Changing a minibinder against a bacterial DUF1905 protein

The target is a bacterial DUF1905 domain-containing protein, or possibly one domain of it: MFEADLVRWPGESAWVFAPVPAEHAPERAGAFGRVPVTATVDGTRWATSVWRDKEAGWLLAVPKRIRAGKDHGDVVRVEVEVDPSRLGT

The starting design is a 90-residue minibinder: SPGAIPPQIRKGMLDALAFMEAVARKAGNERGLRVVEIARRKVEAGRASMELLELLIRALDTAVAYMKGRMSLEQVIEAVDKVEREMERQ

Here is the predicted structure of the unmutated complex.
Amino acid sequence: MFEADLVRWPGESAWVFAPVPAEHAPERAGAFGRVPVTATVDGTRWATSVWRDKEAGWLLAVPKRIRAGKDHGDVVRVEVEVDPSRLGT
Amino acid sequence: SPGAIPPQIRKGMLDALAFMEAVARKAGNERGLRVVEIARRKVEAGRASMELLELLIRALDTAVAYMKGRMSLEQVIEAVDKVEREMERQ
Repeated sequence: MFEADLVRWPGESAWVFAPVPAEHAPERAGAFGRVPVTATVDGTRWATSVWRDKEAGWLLAVPKRIRAGKDHGDVVRVEVEVDPSRLGT
Repeated sequence: SPGAIPPQIRKGMLDALAFMEAVARKAGNERGLRVVEIARRKVEAGRASMELLELLIRALDTAVAYMKGRMSLEQVIEAVDKVEREMERQ
């Protein structure tokens, strides 16, 4: 578990991310530049992916239904668990 | 580009859509081909919502499982139908 400050992607984006620290992230990206995970944000659990960005590091996209009104600069509590049943190859 | 998905995520989603296109073509899923093309346009333009991305990821996972023999074509079609419905809602 870790805390993350939510970051809205620039350019009037609807995209809000939780940065994932390296110690809580996979070591390498899988197929398509992502690793499938089960994520928990503020106690809400769902199947998704973490994405490897060369500049921003590992990113977890947090849908509006999950972040419950939280936005850029708000703190969320995050868990990330790799889902081996959805790994490619 | 405007509307602003991180570039590596956009690339990853476009690669995933190319894979799903190949699966739809191999399976003869003509409606799936059209759905993938519409989704590709939204991702390229940066107009794909996070809800759409979530459904695209689920459809990708289903397509991978189908190619491994772990899921049926019906399950792939159902996942693609959810993507289509989400795009119509936007």

The site is rich in aromatic side chains, with charged ones nearby. The binder's opening loop and first helix lay Ile5, Pro6 and Ile9 against a patch formed by the target's Trp9, Trp15, Phe17, Trp51 and Leu59. Its third helix runs across target Trp15, Pro63, Trp51 and Phe32, and forms salt bridges with target Arg34, Arg65 and Arg86.

All the structures and outcomes here are computer predictions of binding, and none has been measured. Each mutant is made from the working design, meaning the best binder so far, and is compared with it.

1. What happens when the binder's Pro6 goes to Val, Glu51 to Met and Asp61 to Tyr? Predicted binding is weaker. Val6 keeps the proline's contact with target Trp9 and reaches Trp15, but lets go of Phe17 and Leu59. Tyr61 trades the salt bridges to target Arg34 and Arg86 for contact with Gly88 and Thr89, while Met51 finds no lasting partner. The whole binder also shifts, so no single change can take the blame.

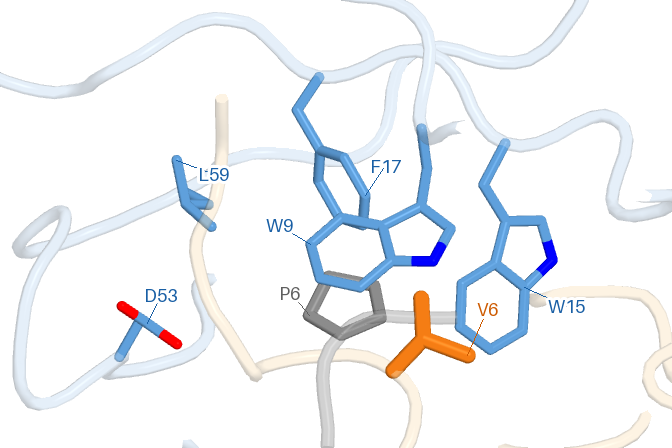
Pro6 to Val, with the old side chain in gray, the new one in orange, and target residues including Trp9, Phe17 and Leu59 in blue. Throughout, dashed lines are the polar contacts of just the one model drawn; only those that persist from model to model count as bonds in the text.

2. How does changing Met50 to Glu, in the third helix, affect the design? The mutant ranks about the same and is set aside. Methionine lies against target Trp15, Ala61, Val62 and Pro63. Glutamate retains Trp15 and Pro63, adding a hydrogen bond to the backbone of target Lys64 and a salt bridge to Arg67. These polar gains may roughly offset the lost packing.

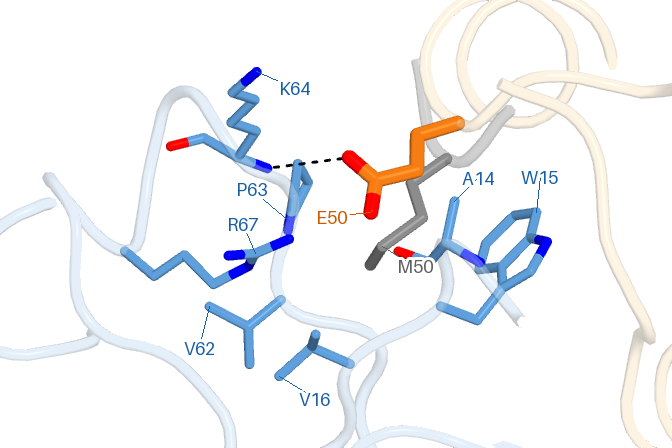
Met50 to Glu beside target Trp15, Pro63, Lys64 and Arg67.

3. What does Asp61 to Gly do? Predicted binding is essentially unchanged, and Asp61 stays. Glycine gives up the salt bridges to target Arg34 and Arg86 and only grazes Thr89, while the binder's Pro6, Pro7 and Asp15 gain aromatic contacts. Either those gains compensate, or the bridges contribute little, as is common for charge pairs exposed to water.

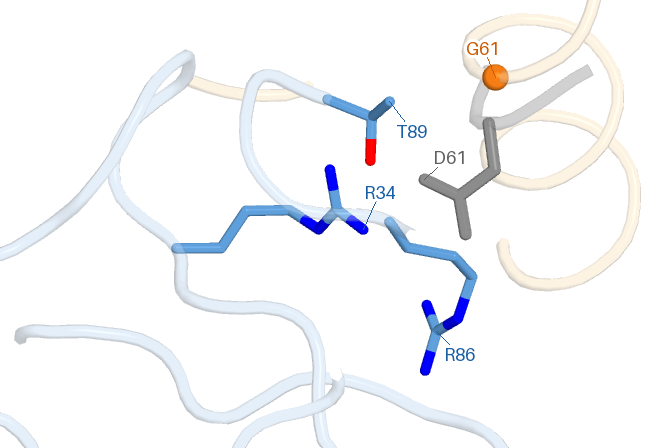
Asp61 to Gly with target Arg34, Arg86 and Thr89.

4. What comes of combining Ala4 to Val, Met13 to Leu and Ala48 to Val? The ranking hardly moves, so none is kept. Val4 preserves a backbone hydrogen bond to target Ser13 and adds contact with Trp9. Val48 rests on target Trp15 and bonds to it through its backbone, where alanine only brushed it. Leu13, however, loses methionine's contact with target Trp51, which may cancel the gains.

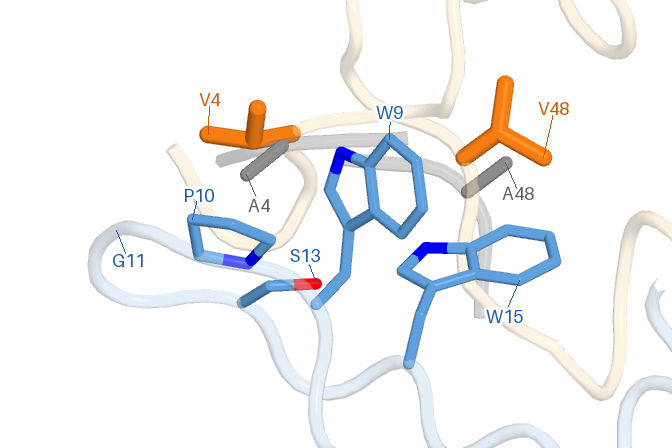
Ala4 to Val and Ala48 to Val near target Trp9, Ser13 and Trp15.

5. Does Arg70 to Ser, in a binder loop, make a difference? The mutant ranks about level, and the working design stays as it is. Arginine only skims target Ser85, and serine has no steady partner, so there seems to be little at stake here.

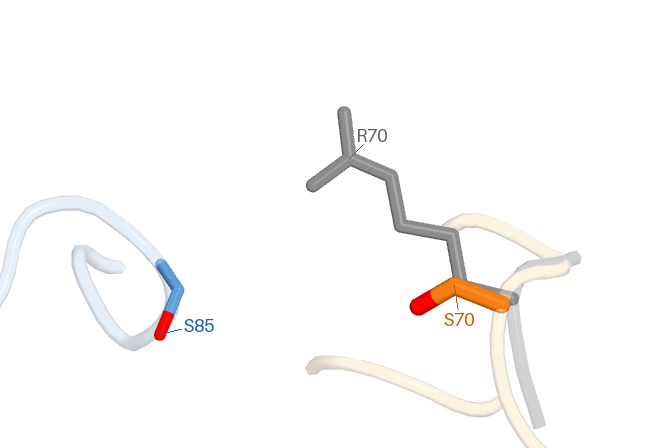
Arg70 to Ser with target Ser85.

6. What about Gly3 to Ser, Ala4 to Ser and Glu88 to Asp together? Predicted binding remains much the same, and the changes are dropped. Gly3 lightly touches target Gly11, Ser13 and Trp15, whereas Ser3 makes no lasting contact in this mutant. Ser4 keeps the backbone bond to target Ser13 and also leans against it. Binder position 88 is off the interface with either side chain.

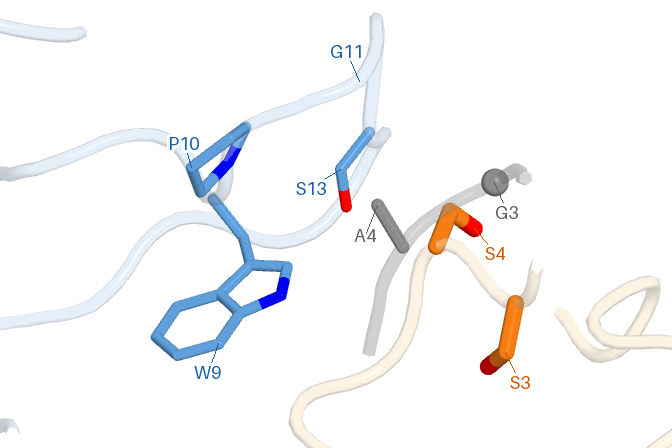
Ala4 to Ser and Gly3 to Ser alongside target Trp9, Pro10, Gly11 and Ser13.

7. How does Gly3 to Ser fare alone? It ranks higher and becomes the working design. In place of glycine's glancing contacts, Ser3 hydrogen-bonds to target Ser13 and to the backbone of Ala14, against which it also rests. The binder's Pro6 and Ile9 gain contact with target Trp15 as Ile5 loses it. A small polar side chain plausibly suits this target loop, but the same serine made no such bonds in the previous mutant, so its effect appears to depend on the accompanying changes.

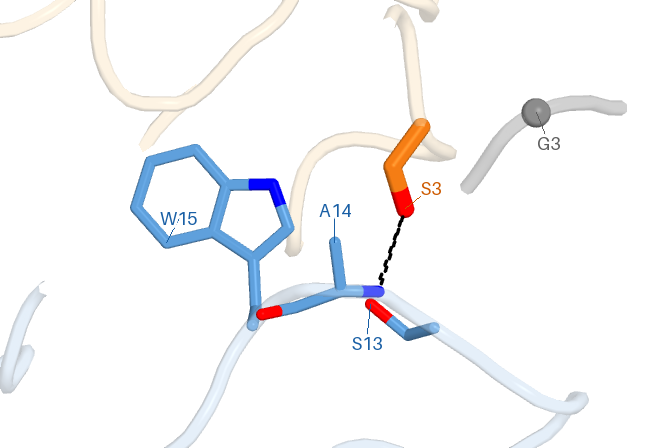
Gly3 to Ser by target Ser13, Ala14 and Trp15, with the old binder laid onto the new pose.

8. What follows from Ala4 to Lys, Ile5 to Tyr and Phe19 to Leu? There is no real change in rank, and none is carried forward. Lys4 bonds to target Gly11 and Ser13, replacing the backbone bond that Ala4 now makes to Trp15. Tyr5 sits more fully on target Trp15 than isoleucine does. Against that, Leu19 loses phenylalanine's contact with target Phe32 and Ser3 loses its bond to target Ala14, which suggests an even trade.

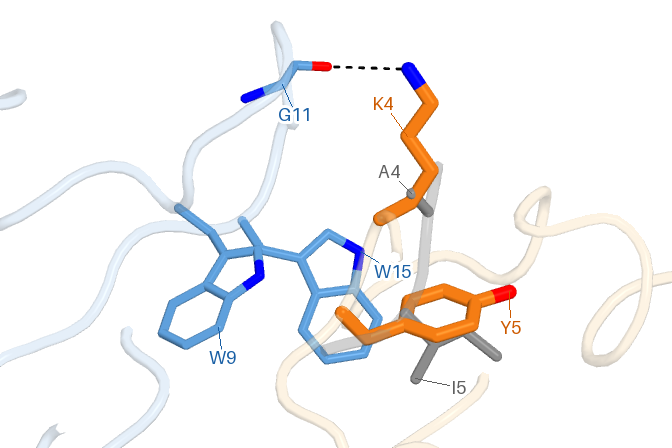
Ala4 to Lys and Ile5 to Tyr with target Trp9, Gly11 and Trp15.

9. Where does Met50 to Gln leave the design? Predicted binding weakens, so the mutant is discarded. Both side chains touch target Trp15 and Pro63, and the local contacts do not explain the drop. Farther away, Ser3 loses its bond to the backbone of target Ala14, though that also happened in the previous mutant with no net penalty.

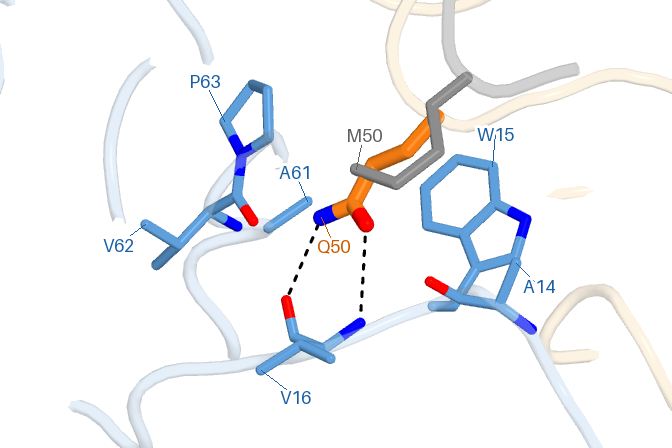
Met50 to Gln among target Trp15, Val16, Ala61 and Pro63.

10. What is the effect of Gln8 to Pro, Met50 to Gln and Glu84 to Arg? Predicted binding is far stronger, and all three enter the working design. Pro8, in the first helix, keeps glutamine's contact with target Asp53 and adds Trp9. Gln50 still touches target Trp15 and Pro63, and this time it hydrogen-bonds to the backbone of Val16. Binder position 84 has no steady contact before or after. The gain comes despite the loss of Glu54's salt bridge to target Arg65, and this mutant alone cannot say which change is responsible.

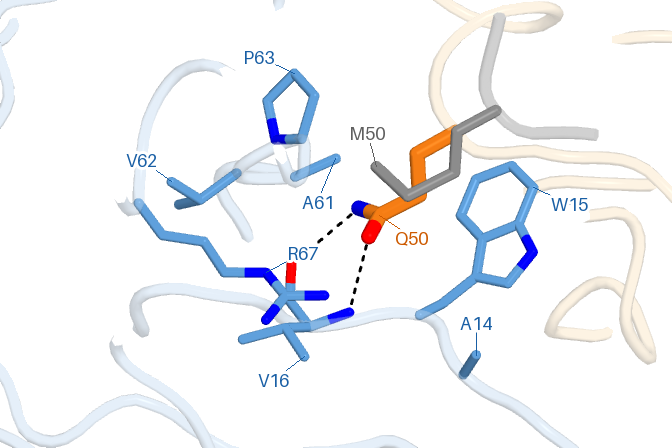
Met50 to Gln with target Trp15, Val16, Pro63 and Arg67.

11. Does it matter if Ile57 changes to Val? The mutant ranks lower, and isoleucine stays. From the third helix, Ile57 spans target Thr48 and Trp51, while valine, one carbon smaller, reaches only Trp51. The binder's Ile5 and Ala48 also lose their contacts with target Trp15. The extra carbon probably helps fill the space between the helix and the target's strand.

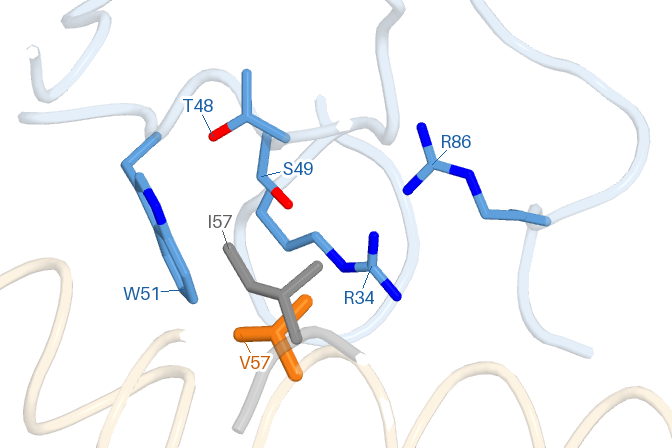
Ile57 to Val facing target Thr48, Ser49 and Trp51.

12. What happens if Pro8 goes back to Gln? Predicted binding is much weaker, so the proline remains. Gln8 touches target Asp53 and Lys54 but not Trp9, and the binder's Ser3 and Pro6 lose contacts too. Because Gln50 and Arg84 are still present, this isolates Pro8 as important to the working design. Its ring may help both by offering a nonpolar surface and by stiffening the backbone where the opening loop meets the helix.

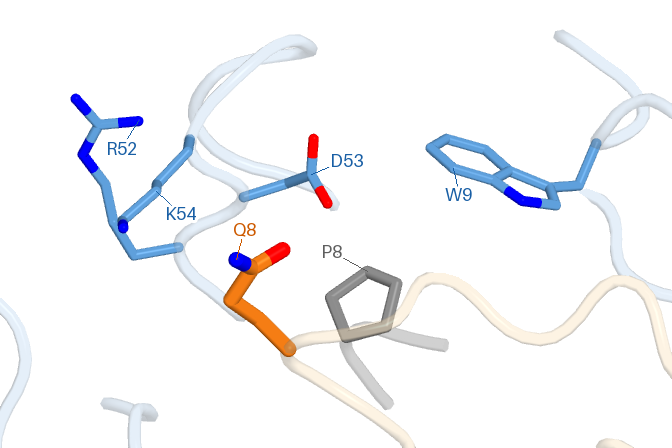
Pro8 to Gln near target Trp9, Arg52, Asp53 and Lys54.

13. How does the design respond to Pro6 to Gly? It ranks lower, and the change is not kept. Proline nestles against target Trp9, Trp15 and Phe17, and glycine holds none of them. The neighboring Pro7 and Pro8 pick up new contacts, but Ser3 loses several. Removing the ring likely costs both packing against the aromatic patch and rigidity in the loop.

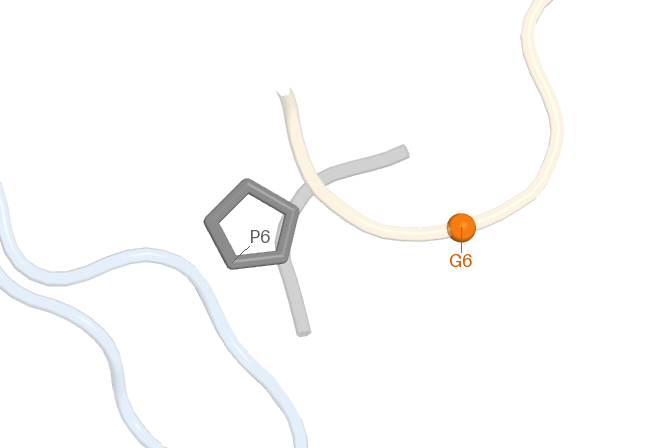
Pro6 to Gly, with the old binder overlaid on the new pose and no target residue near enough to draw.

14. And if Gln50 changes to Glu? Weaker predicted binding leaves Gln50 in place. Glutamate still meets target Trp15 and Pro63, but the hydrogen bond to the Val16 backbone disappears. Glutamine's amide can donate a hydrogen bond and a charged carboxylate cannot, which may explain the drop. The preference seems specific to this working design, since glutamate earlier matched methionine and glutamine alone fell below it.

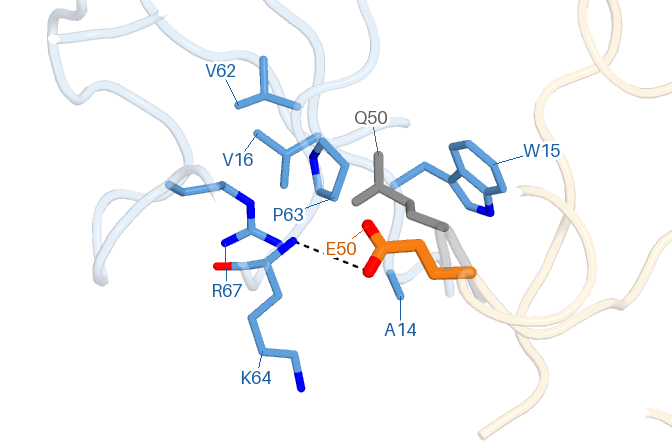
Gln50 to Glu beside target Trp15, Val16 and Pro63.

15. What do Arg47 to Asn, Glu54 to Gln and Ile57 to Ser do together? The mutant ranks far lower and is set aside. Asn47 loses arginine's salt bridge to target Glu12. Gln54 bonds to the backbone of target Ala47, giving up glutamate's hydrogen bonds to Trp46 and Thr48 and its contact with Pro63. Ser57 merely grazes target Arg34 and Trp51, where isoleucine covered Thr48 and Trp51. That loss fits the valine result, although any of the three changes could contribute.

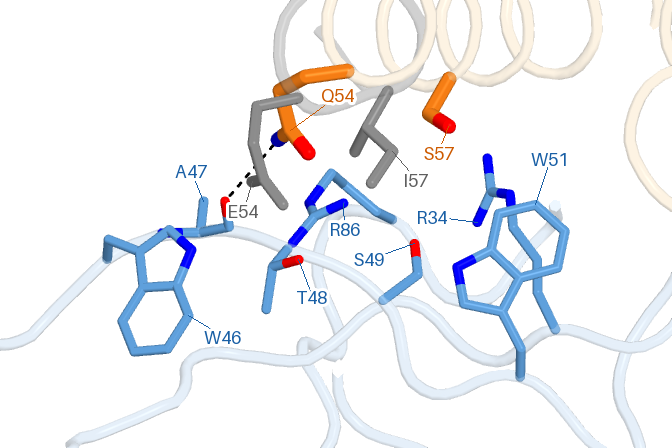
Glu54 to Gln and Ile57 to Ser with target Trp46, Ala47, Thr48 and Trp51.

16. How do Ile5 to Val, Glu51 to Asp and Ile57 to Tyr turn out? Predicted binding is far weaker, and none is adopted. Val5 still touches target Trp15, and Asp51 turns a faint contact with target Arg65 into a salt bridge. Tyr57 keeps target Trp51 but leaves Thr48, reaching instead to Arg34 and the backbone of Phe32. The large ring may fit poorly where isoleucine sat, though its effect is not isolated.

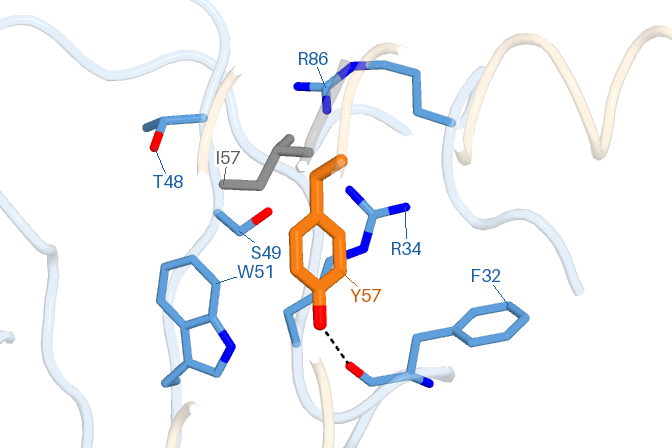
Ile57 to Tyr among target Phe32, Arg34, Thr48 and Trp51.

17. What does Ile38 to Ala, in the second helix, do? It ranks higher and is taken into the working design. Neither side chain has a steady contact with the target, so direct contacts cannot explain the gain. Elsewhere, Pro6 reaches target Leu59 and Pro8 reaches target Arg52, while Ser3 swaps contacts with target Ser13 and Ala14 for a backbone bond to Trp9. The smaller residue might let the binder's helices settle differently.

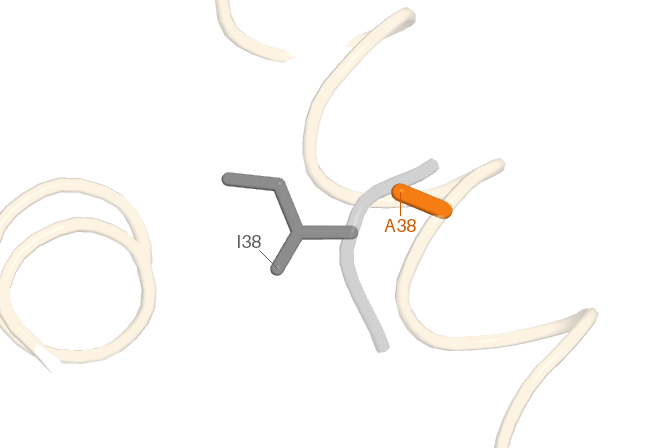
Ile38 to Ala, with the old binder superimposed on the new pose and no target residue close enough to show.

18. What results from Gln50 to Leu, Glu54 to Phe and Asp61 to Glu? The mutant ranks much lower, and the working design stands. Leu50 keeps target Trp15 but loses Pro63 and the bond to Val16. Phe54 lies against target Pro63, whereas Glu54 now only brushes Trp46. Glu61 preserves the salt bridges to target Arg34 and Arg86 and adds contact with Thr89. The binder shifts on the target, perhaps to accommodate the new hydrophobic side chains, but the three effects cannot be separated.

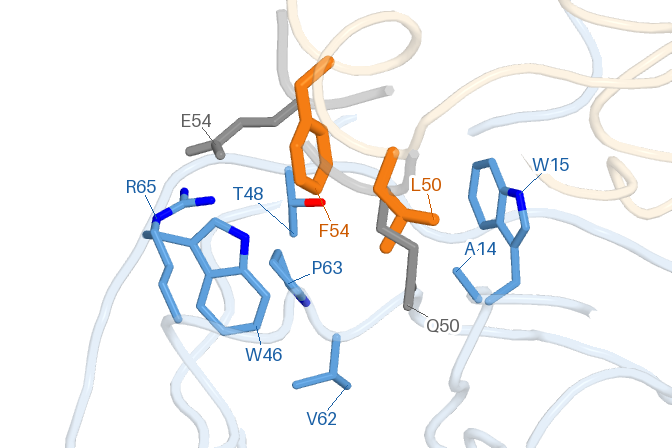
Gln50 to Leu and Glu54 to Phe near target Trp15, Trp46 and Pro63.

The best design overall is mutant 17, which carries Gly3 to Ser, Gln8 to Pro, Ile38 to Ala, Met50 to Gln and Glu84 to Arg. It ranks far higher than the starting design, and its interface is predicted with confidence.

Its sequence is: SPSAIPPPIRKGMLDALAFMEAVARKAGNERGLRVVEAARRKVEAGRASQELLELLIRALDTAVAYMKGRMSLEQVIEAVDKVRREMERQ

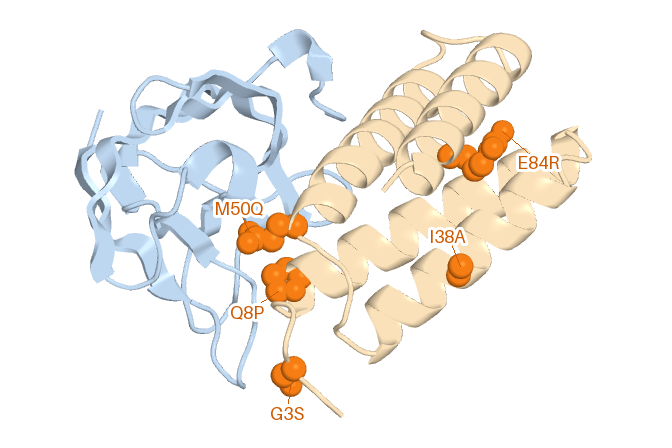
The final complex, with the target in pale blue, the binder in pale orange, and side chains that differ from the start as orange spheres.

What does this target want from a binder? The predictions favor a compact, proline-rich stretch against its aromatic patch. The binder's Ile5, Pro6 and Ile9 cover target Trp9, Trp15, Phe17, Trp51 and Leu59, while Pro8 rests by target Arg52 and Asp53. Single changes support proline at binder position 6 and especially at 8. Serine is favored over glycine at position 3, although its contacts vary with the rest of the design, and away from the interface alanine is favored over isoleucine at 38.

Along the third helix, the predictions favor a medium-sized hydrophobic side chain at 57, with isoleucine spanning target Thr48 and Trp51. With Pro8 and Arg84 present, they favor glutamine over glutamate at 50, where it can bond to the backbone of target Val16. The binder's Leu53 also covers target Trp15 and Trp51, and its Leu60, Ala63, Val64 and Met67 gather around target Phe32, though none of these positions was varied.

The changes to avoid, on these predictions, are removing the proline at 6 or 8 and shrinking Ile57. Bulky aromatics at 54 or 57 are suspect too, although they appear only alongside other changes. Salt bridges to the target's arginines come and go without tracking the ranking, so the predictions favor a close fit to the aromatic surface over extra charge pairs.